The site on this HAD family hydrolase from Microbulbifer poses a problem of mixed chemistry. Acidic side chains lie among aromatic rings and a few basic groups, largely on loops and strands, and a small helical binder must fit both their shape and their charges.

The target sequence: MSRQLVVLDLDETLIHSCHEWIGKKPSFSISNAMVHIRPGAERLLAELSEHFVLAVWTASYGLYIQDIVKRLFGGVDNLEFLLTREDCAQITENDGYDAFVKDTRKIVELGWSYENFIVIDDKPHLVKSEYNNVIEVKPYYGSTIDEELFTLADQIVSLKGSNLKNAAKI

The starting binder, an 81-residue minibinder: QSPAEILMEAELNELFKASGISRDDARRILNDIKRAQARYGDKGDDEKLREAVKIFLKEYRAYSESAVDQIMDILKKYRNQ

Co-folded model of the target and the binder:
């Protein structure tokens, strides 16, 4: 049976990090960063790990990526891979800001076929894919009543064993 | 949101854009700066405000004394408006 992979974003997908108090107690702090774990993230990751190989691709170069991965995933050794901003392509968007694109051909170079992986991200327009295998989540900014992840596990697990090329299709 | 806050944010965003800071990083820095301005700057504690700004810029590899000075000038310009 072919292994299937879920590639997860961090910022605004599973966590929200800031350097000032936002009126809510953070889940944990790392040096000067206050990290808010999205409601349901730990349950989602536990559920997904029962059915999929997990990886992370973050457009961050924050010093704390490994600490966040340790808190959410138990450590980098539990990931198929960890890709960061250095693995992204840099572009300039229409309004003149720079942005970082996750080109999913890099996942293919790591040995995965499009039928066997999906990407979860709050900015799908910055995930370049040949197919419709990028599942969008609404961005998370620290709300304790956020419910976006509660049904996501069931949605993703229902795809196990299928061709994932067009998993984001409705 | 006050007119002064809108103008302040516009000036800060132009500075961030000119510095090559990504949209997401600019949003994060801006939100942290606004909170630090409320916490320290509105009370006149410019020393603590400046130290906070320095930390925010370092976290995004955007630190220079010139950048800190420009941000502090913008924050002071709009403080009482």
């Amino acid at each position: 049976m072919s292994r299937q992979l879920v590639v997860l974003d961090l910022d605004e997908t599973l966590i929200h990090s800031c350097h000032e108090w936002i009126g809510k107690k953070p889940s944990f702090s790392i040096s000067n960063a206050m990290v808010h774990i999205r409601p349901g993230a730990e349950r989602l990751l536990a559920e997904l790990s029962e059915h999929f190989v997990l990886a992370v691709w973050t457009a961050s170069y924050g010093l704390y990526i490994q600490d966040i991965v340790k808190r959410l995933f138990g450590g980098v050794d539990n990931l198929e891979f960890l890709l960061t901003r250095e693995d992204c392509a840099q572009i300039t968007e229409n309004d003149g800001y720079d942005a970082f694109v996750k080109d999913t051909r890099k996942i293919v170079e790591l040995g995965w076929s499009y039928e066997n992986f999906i990407v979860i991200d709050d900015k799908p327009h910055l995930v370049k894919s040949e197919y419709n295998n990028v599942i969008e989540v609404k961005p998370y900014y620290g709300s304790t009543i956020d419910e976006e992840l509660f049904t996501l596990a069931d949605q993703i697990v229902s795809l196990k064993g299928s061709n994932l090329k067009n998993a984001a299709k409705i | 949101q006050s007119p002064a806050e809108i103008l302040m944010e516009a000036e800060l965003n132009e500075l961030f854009k000119a510095s090559g800071i990504s949209r997401d990083d600019a949003r994060r820095i801006l939100n942290d700066i606004k909170r630090a301005q409320a916490r320290y700057g509105d009370k006149g504690d410019d020393e603590k405000l400046r130290e906070a700004v320095k930390i925010f810029l370092k976290e995004y590899r955007a630190y220079s004394e010139s950048a800190v000075d420009q941000i502090m000038d913008i924050l002071k310009k709009y403080r009482n408006q």

All structures and outcomes here are computed predictions of the interface, and none has been checked by experiment. Each trial makes a change to the binder and is judged against the incumbent, the best design so far. Target residues are always marked as such.

Problem. A26, in the binder's second helix, rests against target Y97. Is A26L predicted to impair binding?

Solution. Yes, severely, and the model finds no reliable way to dock the variant. Alanine probably fits a tight space beside the ring that cannot take leucine. The starting design remains the incumbent.

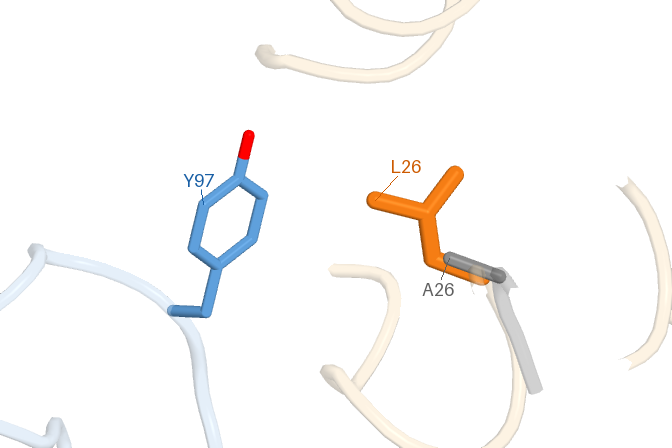
A26L beside target Y97, with the old side chain gray, the new one orange and target residues blue. The close-ups each come from a single predicted structure, whose polar contacts are dashed; the text goes by what most predictions agree on, which may be fewer bonds.

Problem. E59, in the third helix, touches target H19 and Y64 and hydrogen-bonds to the latter. How does E59A affect the computed favourability of binding?

Solution. It goes up, and E59A joins the incumbent. Alanine keeps a contact with target H19 and gives up Y64. The hydrogen bond may not have repaid the cost of confining a long, polar side chain.

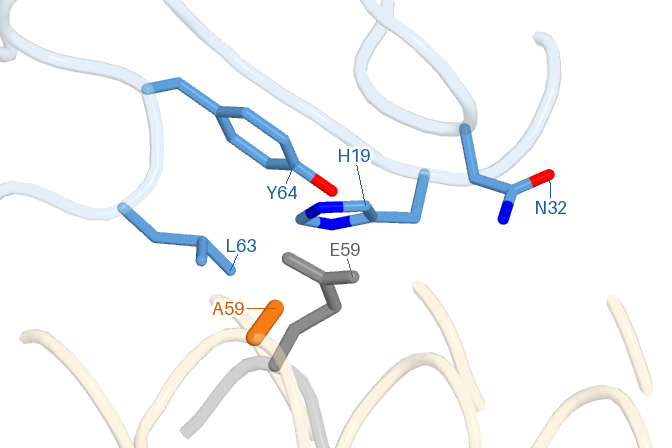
E59A with target H19, N32, L63 and Y64.

Problem. F56, also in the third helix, lies against target H19 and E20. Is F56N predicted to strengthen or weaken binding?

Solution. It is predicted to strengthen it, and the change is kept. Asparagine only grazes target H19, and binder Y60 loses its packing there, but binder I55 now reaches H19 and binder D32 meets target C18. Removing the bulky ring may let these neighbours settle closer.

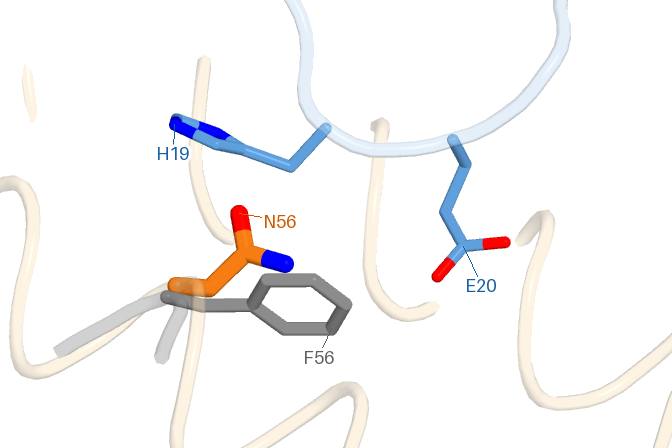
F56N with target H19 and E20.

Problem. R61, in a binder loop, leans on target Y61. Is R61I harmful or helpful in the model?

Solution. Harmful, apparently, so arginine stays. Isoleucine makes no lasting contact with the target. That need not be the cause, since a side chain branched near the backbone may simply suit this loop poorly.

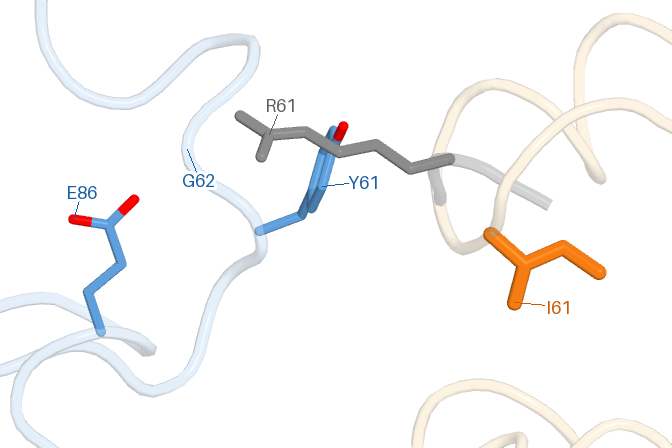
R61I with target Y61, G62 and E86.

Problem. R39, in the second helix, forms a salt bridge with target E20 and touches target W21. Statement: R39E would impair predicted recognition of the target. True?

Solution. True, and by a wide margin, so the incumbent stands. Glutamate holds no steady contact, and binder N56 settling against target H19 does not compensate. The likely trouble is a negative charge brought near target E20.

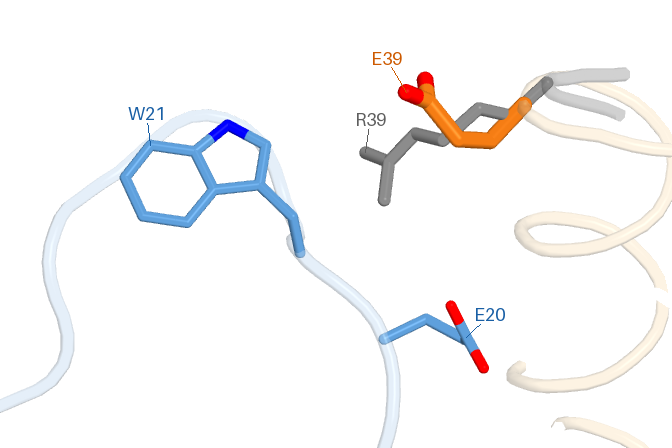
R39E with target E20 and W21.

Problem. R39D puts a shorter acid in place of the same arginine, the partner of target E20 and W21. Does it impair modelled binding?

Solution. Yes, modelled binding is badly impaired, and R39 is retained. The aspartate sits close to target E20, and binder A36 loses its contact with that residue. Repulsion between the acids probably outweighs a new hydrogen bond from binder N56 to target H19.

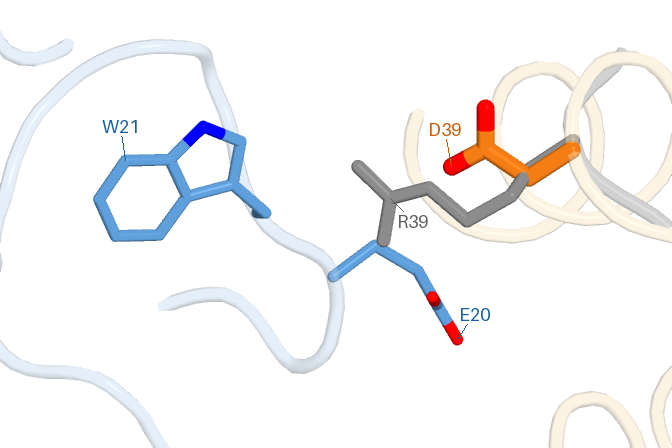
R39D with target E20 and W21.

Problem. A36, a helical turn before R39, sits against target E20. What does A36K do to the predicted favourability of binding?

Solution. It drops sharply, and the change is discarded. No trustworthy complex emerges. Lysine might seem a natural partner for glutamate, but there is probably too little room for it here.

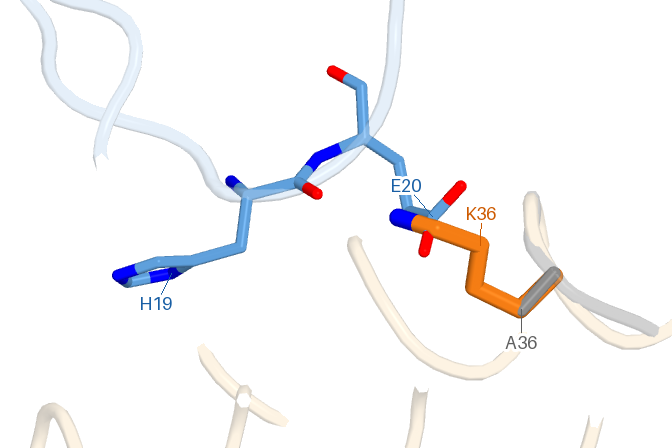
A36K laid onto the incumbent's pose, with target H19 and E20.

Problem. D25, early in the second helix, makes a salt bridge with target R85. Is the D25V variant expected to bind more strongly or more weakly?

Solution. It is expected to bind far more weakly, so D25 stays. The model cannot place the variant with confidence. Valine cannot pair with arginine and is also a poor helix former, and either could contribute.

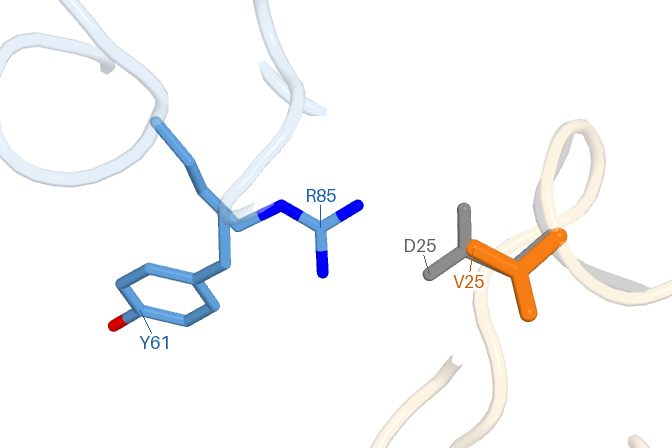
D25V with target Y61 and R85.

Problem. A59 in the incumbent just brushes target H19 and L63. Is A59Q predicted to harm or help?

Solution. It appears to harm, and alanine is kept. Glutamine lies against target H19 and Y64, much as the original glutamate did. Both do worse than alanine, which suggests that length or polarity matters here more than charge.

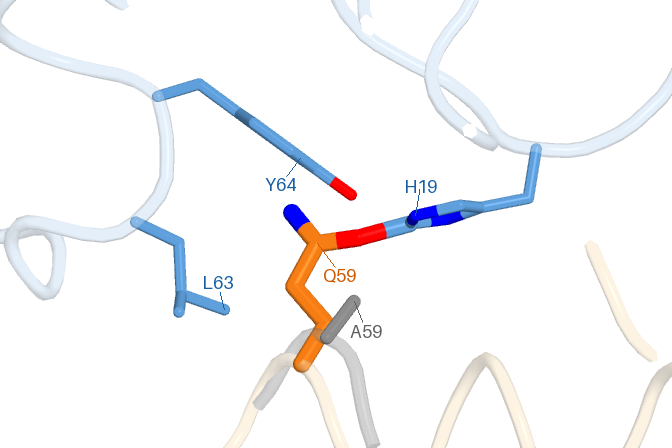
A59Q with target H19, L63 and Y64.

Problem. R61G removes the binder loop side chain that rests on target Y61. Statement: this would impair computed recognition. True?

Solution. Not true; computed recognition stays about level, and the incumbent is unchanged. Glycine scarcely reaches target Y61, while binder Y60 regains contact with target H19. The arginine's packing seems dispensable, so the earlier setback probably arose from isoleucine itself.

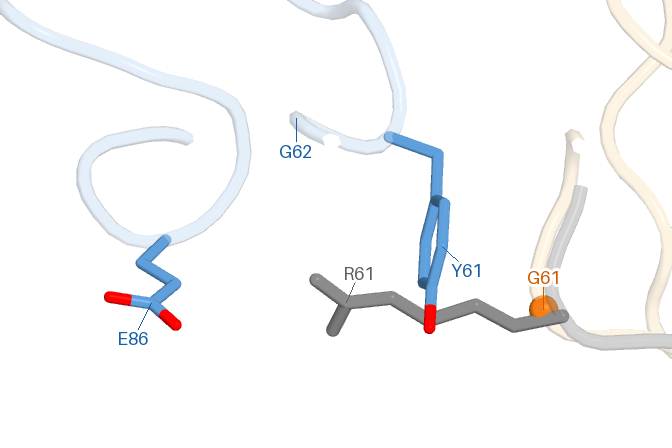
R61G with target Y61, G62 and E86.

Problem. R23, at the start of the second helix, forms salt bridges with target E93 and D95, lies along target Y97 and shares a backbone hydrogen bond with target D98. Does R23F impair predicted binding?

Solution. Yes, greatly, and the change is dropped. The variant has no dependable docked position. Phenylalanine could in principle pack against tyrosine, but it offers nothing to the acids, whose pairing with arginine probably anchors this end of the helix.

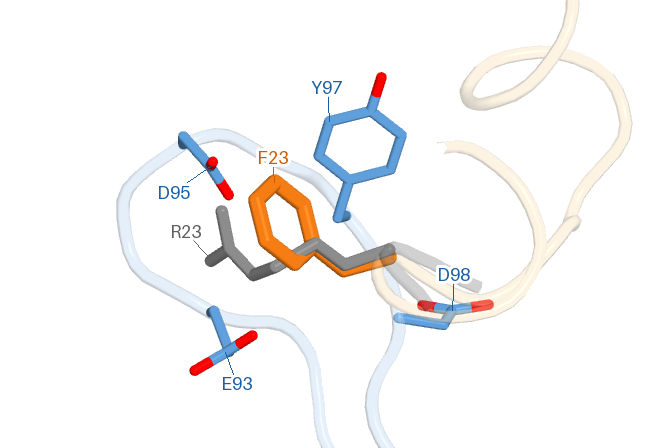
R23F laid onto the incumbent's pose, with target E93, D95, Y97 and D98.

Problem. S22, in the loop leading into the second helix, touches target F100. How is the modelled favourability of binding affected by S22A?

Solution. It rises, and S22A is carried forward. Alanine packs against both target D98 and F100. Elsewhere, binder N13 gains a hydrogen bond to target Y97 involving the backbone, and binder R28 reaches target D11. A methyl group plausibly suits the phenyl ring better than a hydroxyl that must shed water.

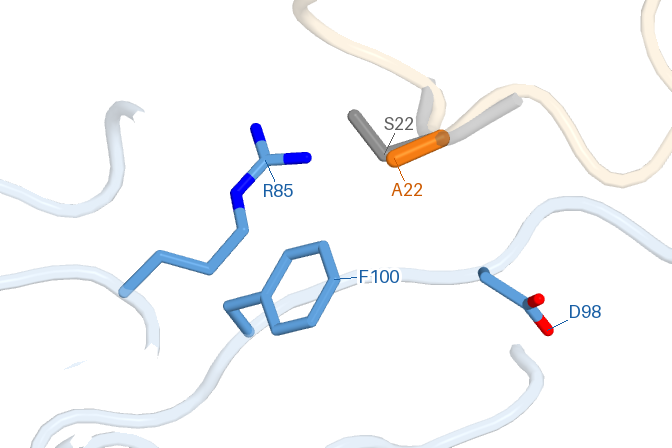
S22A with target R85, D98 and F100.

Problem. A36L places a larger, nonpolar side chain where alanine meets target E20. Is it predicted to strengthen or weaken binding?

Solution. It is predicted to weaken it greatly, so A36 stays. Leucine still touches target E20, but binder D32 loses its contact with target C18 and a hydrogen bond to target H19, even as binder A59 and Y60 move against H19. Together with the lysine result, this suggests that bulk here disturbs the seating of the helix.

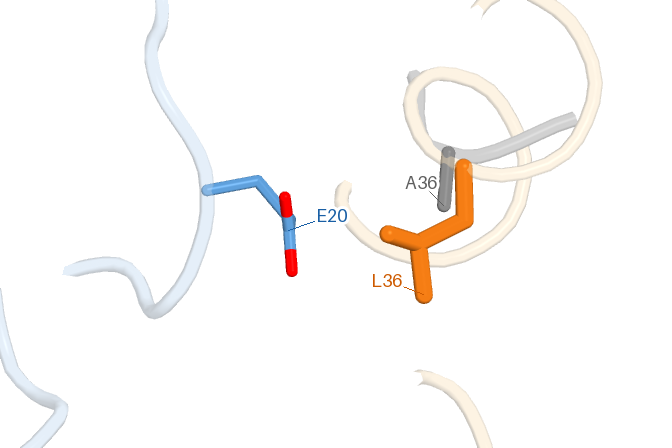
A36L with target E20.

Problem. R61G is tried again, now with S22A present and the arginine still resting on target Y61. Is it harmful or helpful in the prediction?

Solution. Neither, apparently, and R61 is left in place. Glycine again makes only a glancing contact with target Y61. At target H19, binder A59 gains packing while binder D32 loses a hydrogen bond. The repeat supports the view that the arginine contributes little.

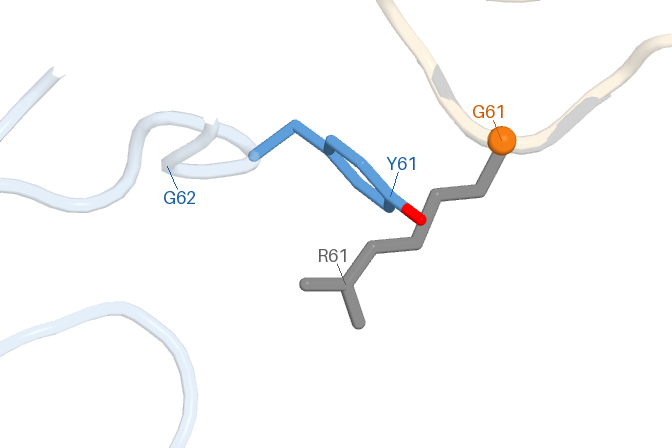
R61G with target Y61 and G62.

Problem. R39F puts an aromatic ring where arginine pairs with target E20 and touches target W21. Statement: predicted recognition would suffer. True?

Solution. Not true; it holds roughly steady, and the incumbent keeps R39. Phenylalanine packs against target W21, while binder Y40 hydrogen-bonds to target E20 and binder N56 to target H19. These contacts may offset the missing salt bridge. The acids therefore probably fared badly for more than the loss of a positive charge.

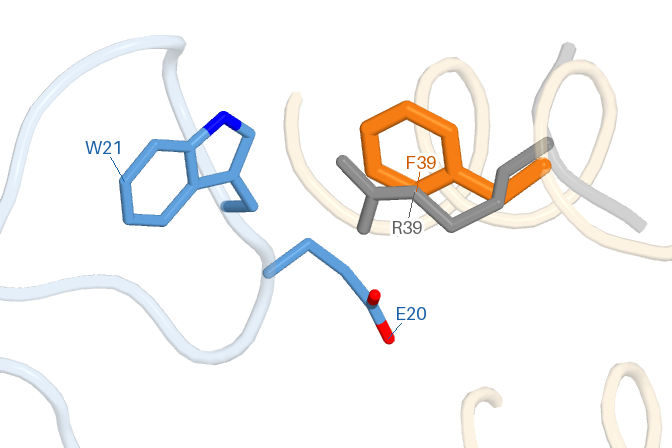
R39F with target E20 and W21.

Problem. A26E brings a flexible acid to the spot where alanine meets target Y97. Does it impair computed binding?

Solution. Yes, computed binding is impaired, and alanine stays. Glutamate packs against target Y97 and hydrogen-bonds to it, but the neighbours shift. Binder D24 trades its salt bridge with target K123 for a hydrogen bond to the backbone of target F100, binder A22 leaves target D98, and binder R27 meets target Y141. As with leucine, the extra size probably displaces the helix.

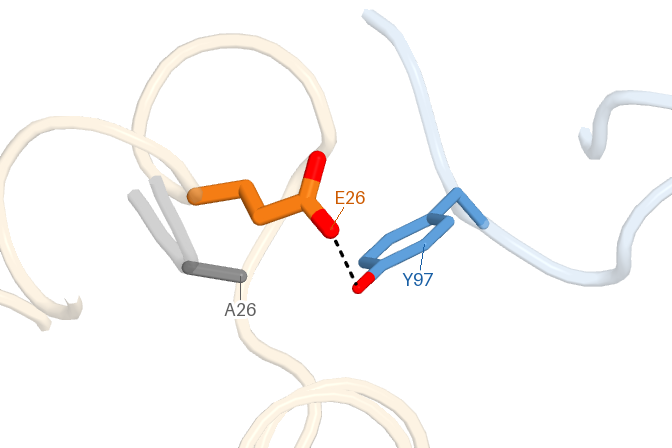
A26E with target Y97.

Problem. Y60, at the end of the third helix, lightly touches target H19 and Y61. How does Y60I affect the predicted favourability of binding?

Solution. It goes down, and tyrosine is retained. Isoleucine only skims target Y61. Binder R28 loses its contact with target D11, although it and binder R27 also move away from the like charge of target K123. These mixed shifts do not clearly explain the result.

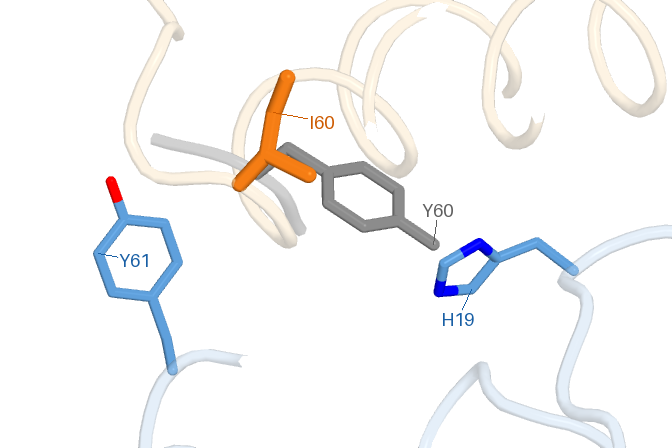
Y60I with target H19 and Y61.

The best design overall carries S22A/F56N/E59A. It has a confidently modelled interface and is predicted to be far better than the start.

Its sequence: QSPAEILMEAELNELFKASGIARDDARRILNDIKRAQARYGDKGDDEKLREAVKINLKAYRAYSESAVDQIMDILKKYRNQ

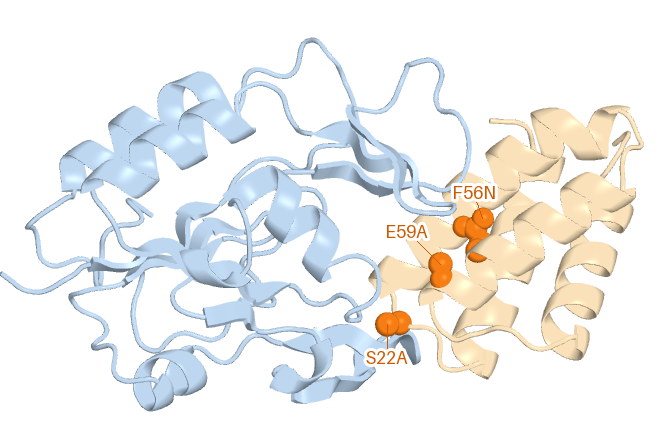
The final complex, with the target pale blue, the binder pale orange and the side chains that differ from the start shown as orange spheres.

For this target, the predictions favor an interface carried by the binder's second helix, with arginine at 23 for target E93 and D95 and aspartate at 25 for target R85. Other contacts are modelled but were never tested by a change. Binder N13 and K17 meet target Y97, binder D24 pairs with target K123, binder R27 and R28 pair with target E12, and binder D32 hydrogen-bonds to the loop at target H19 and E20.

Between the charges, the predictions favor small side chains: alanine at binder positions 22, 26, 36 and 59, and asparagine over phenylalanine at 56. Position 39 accepts arginine or phenylalanine beside target W21, position 61 accepts arginine or glycine, and position 60 does better with tyrosine than isoleucine. They argue against bulk at 26 or 36, an acid at 39, a long polar side chain at 59, isoleucine at 61, and nonpolar replacements for the charges at 23 and 25.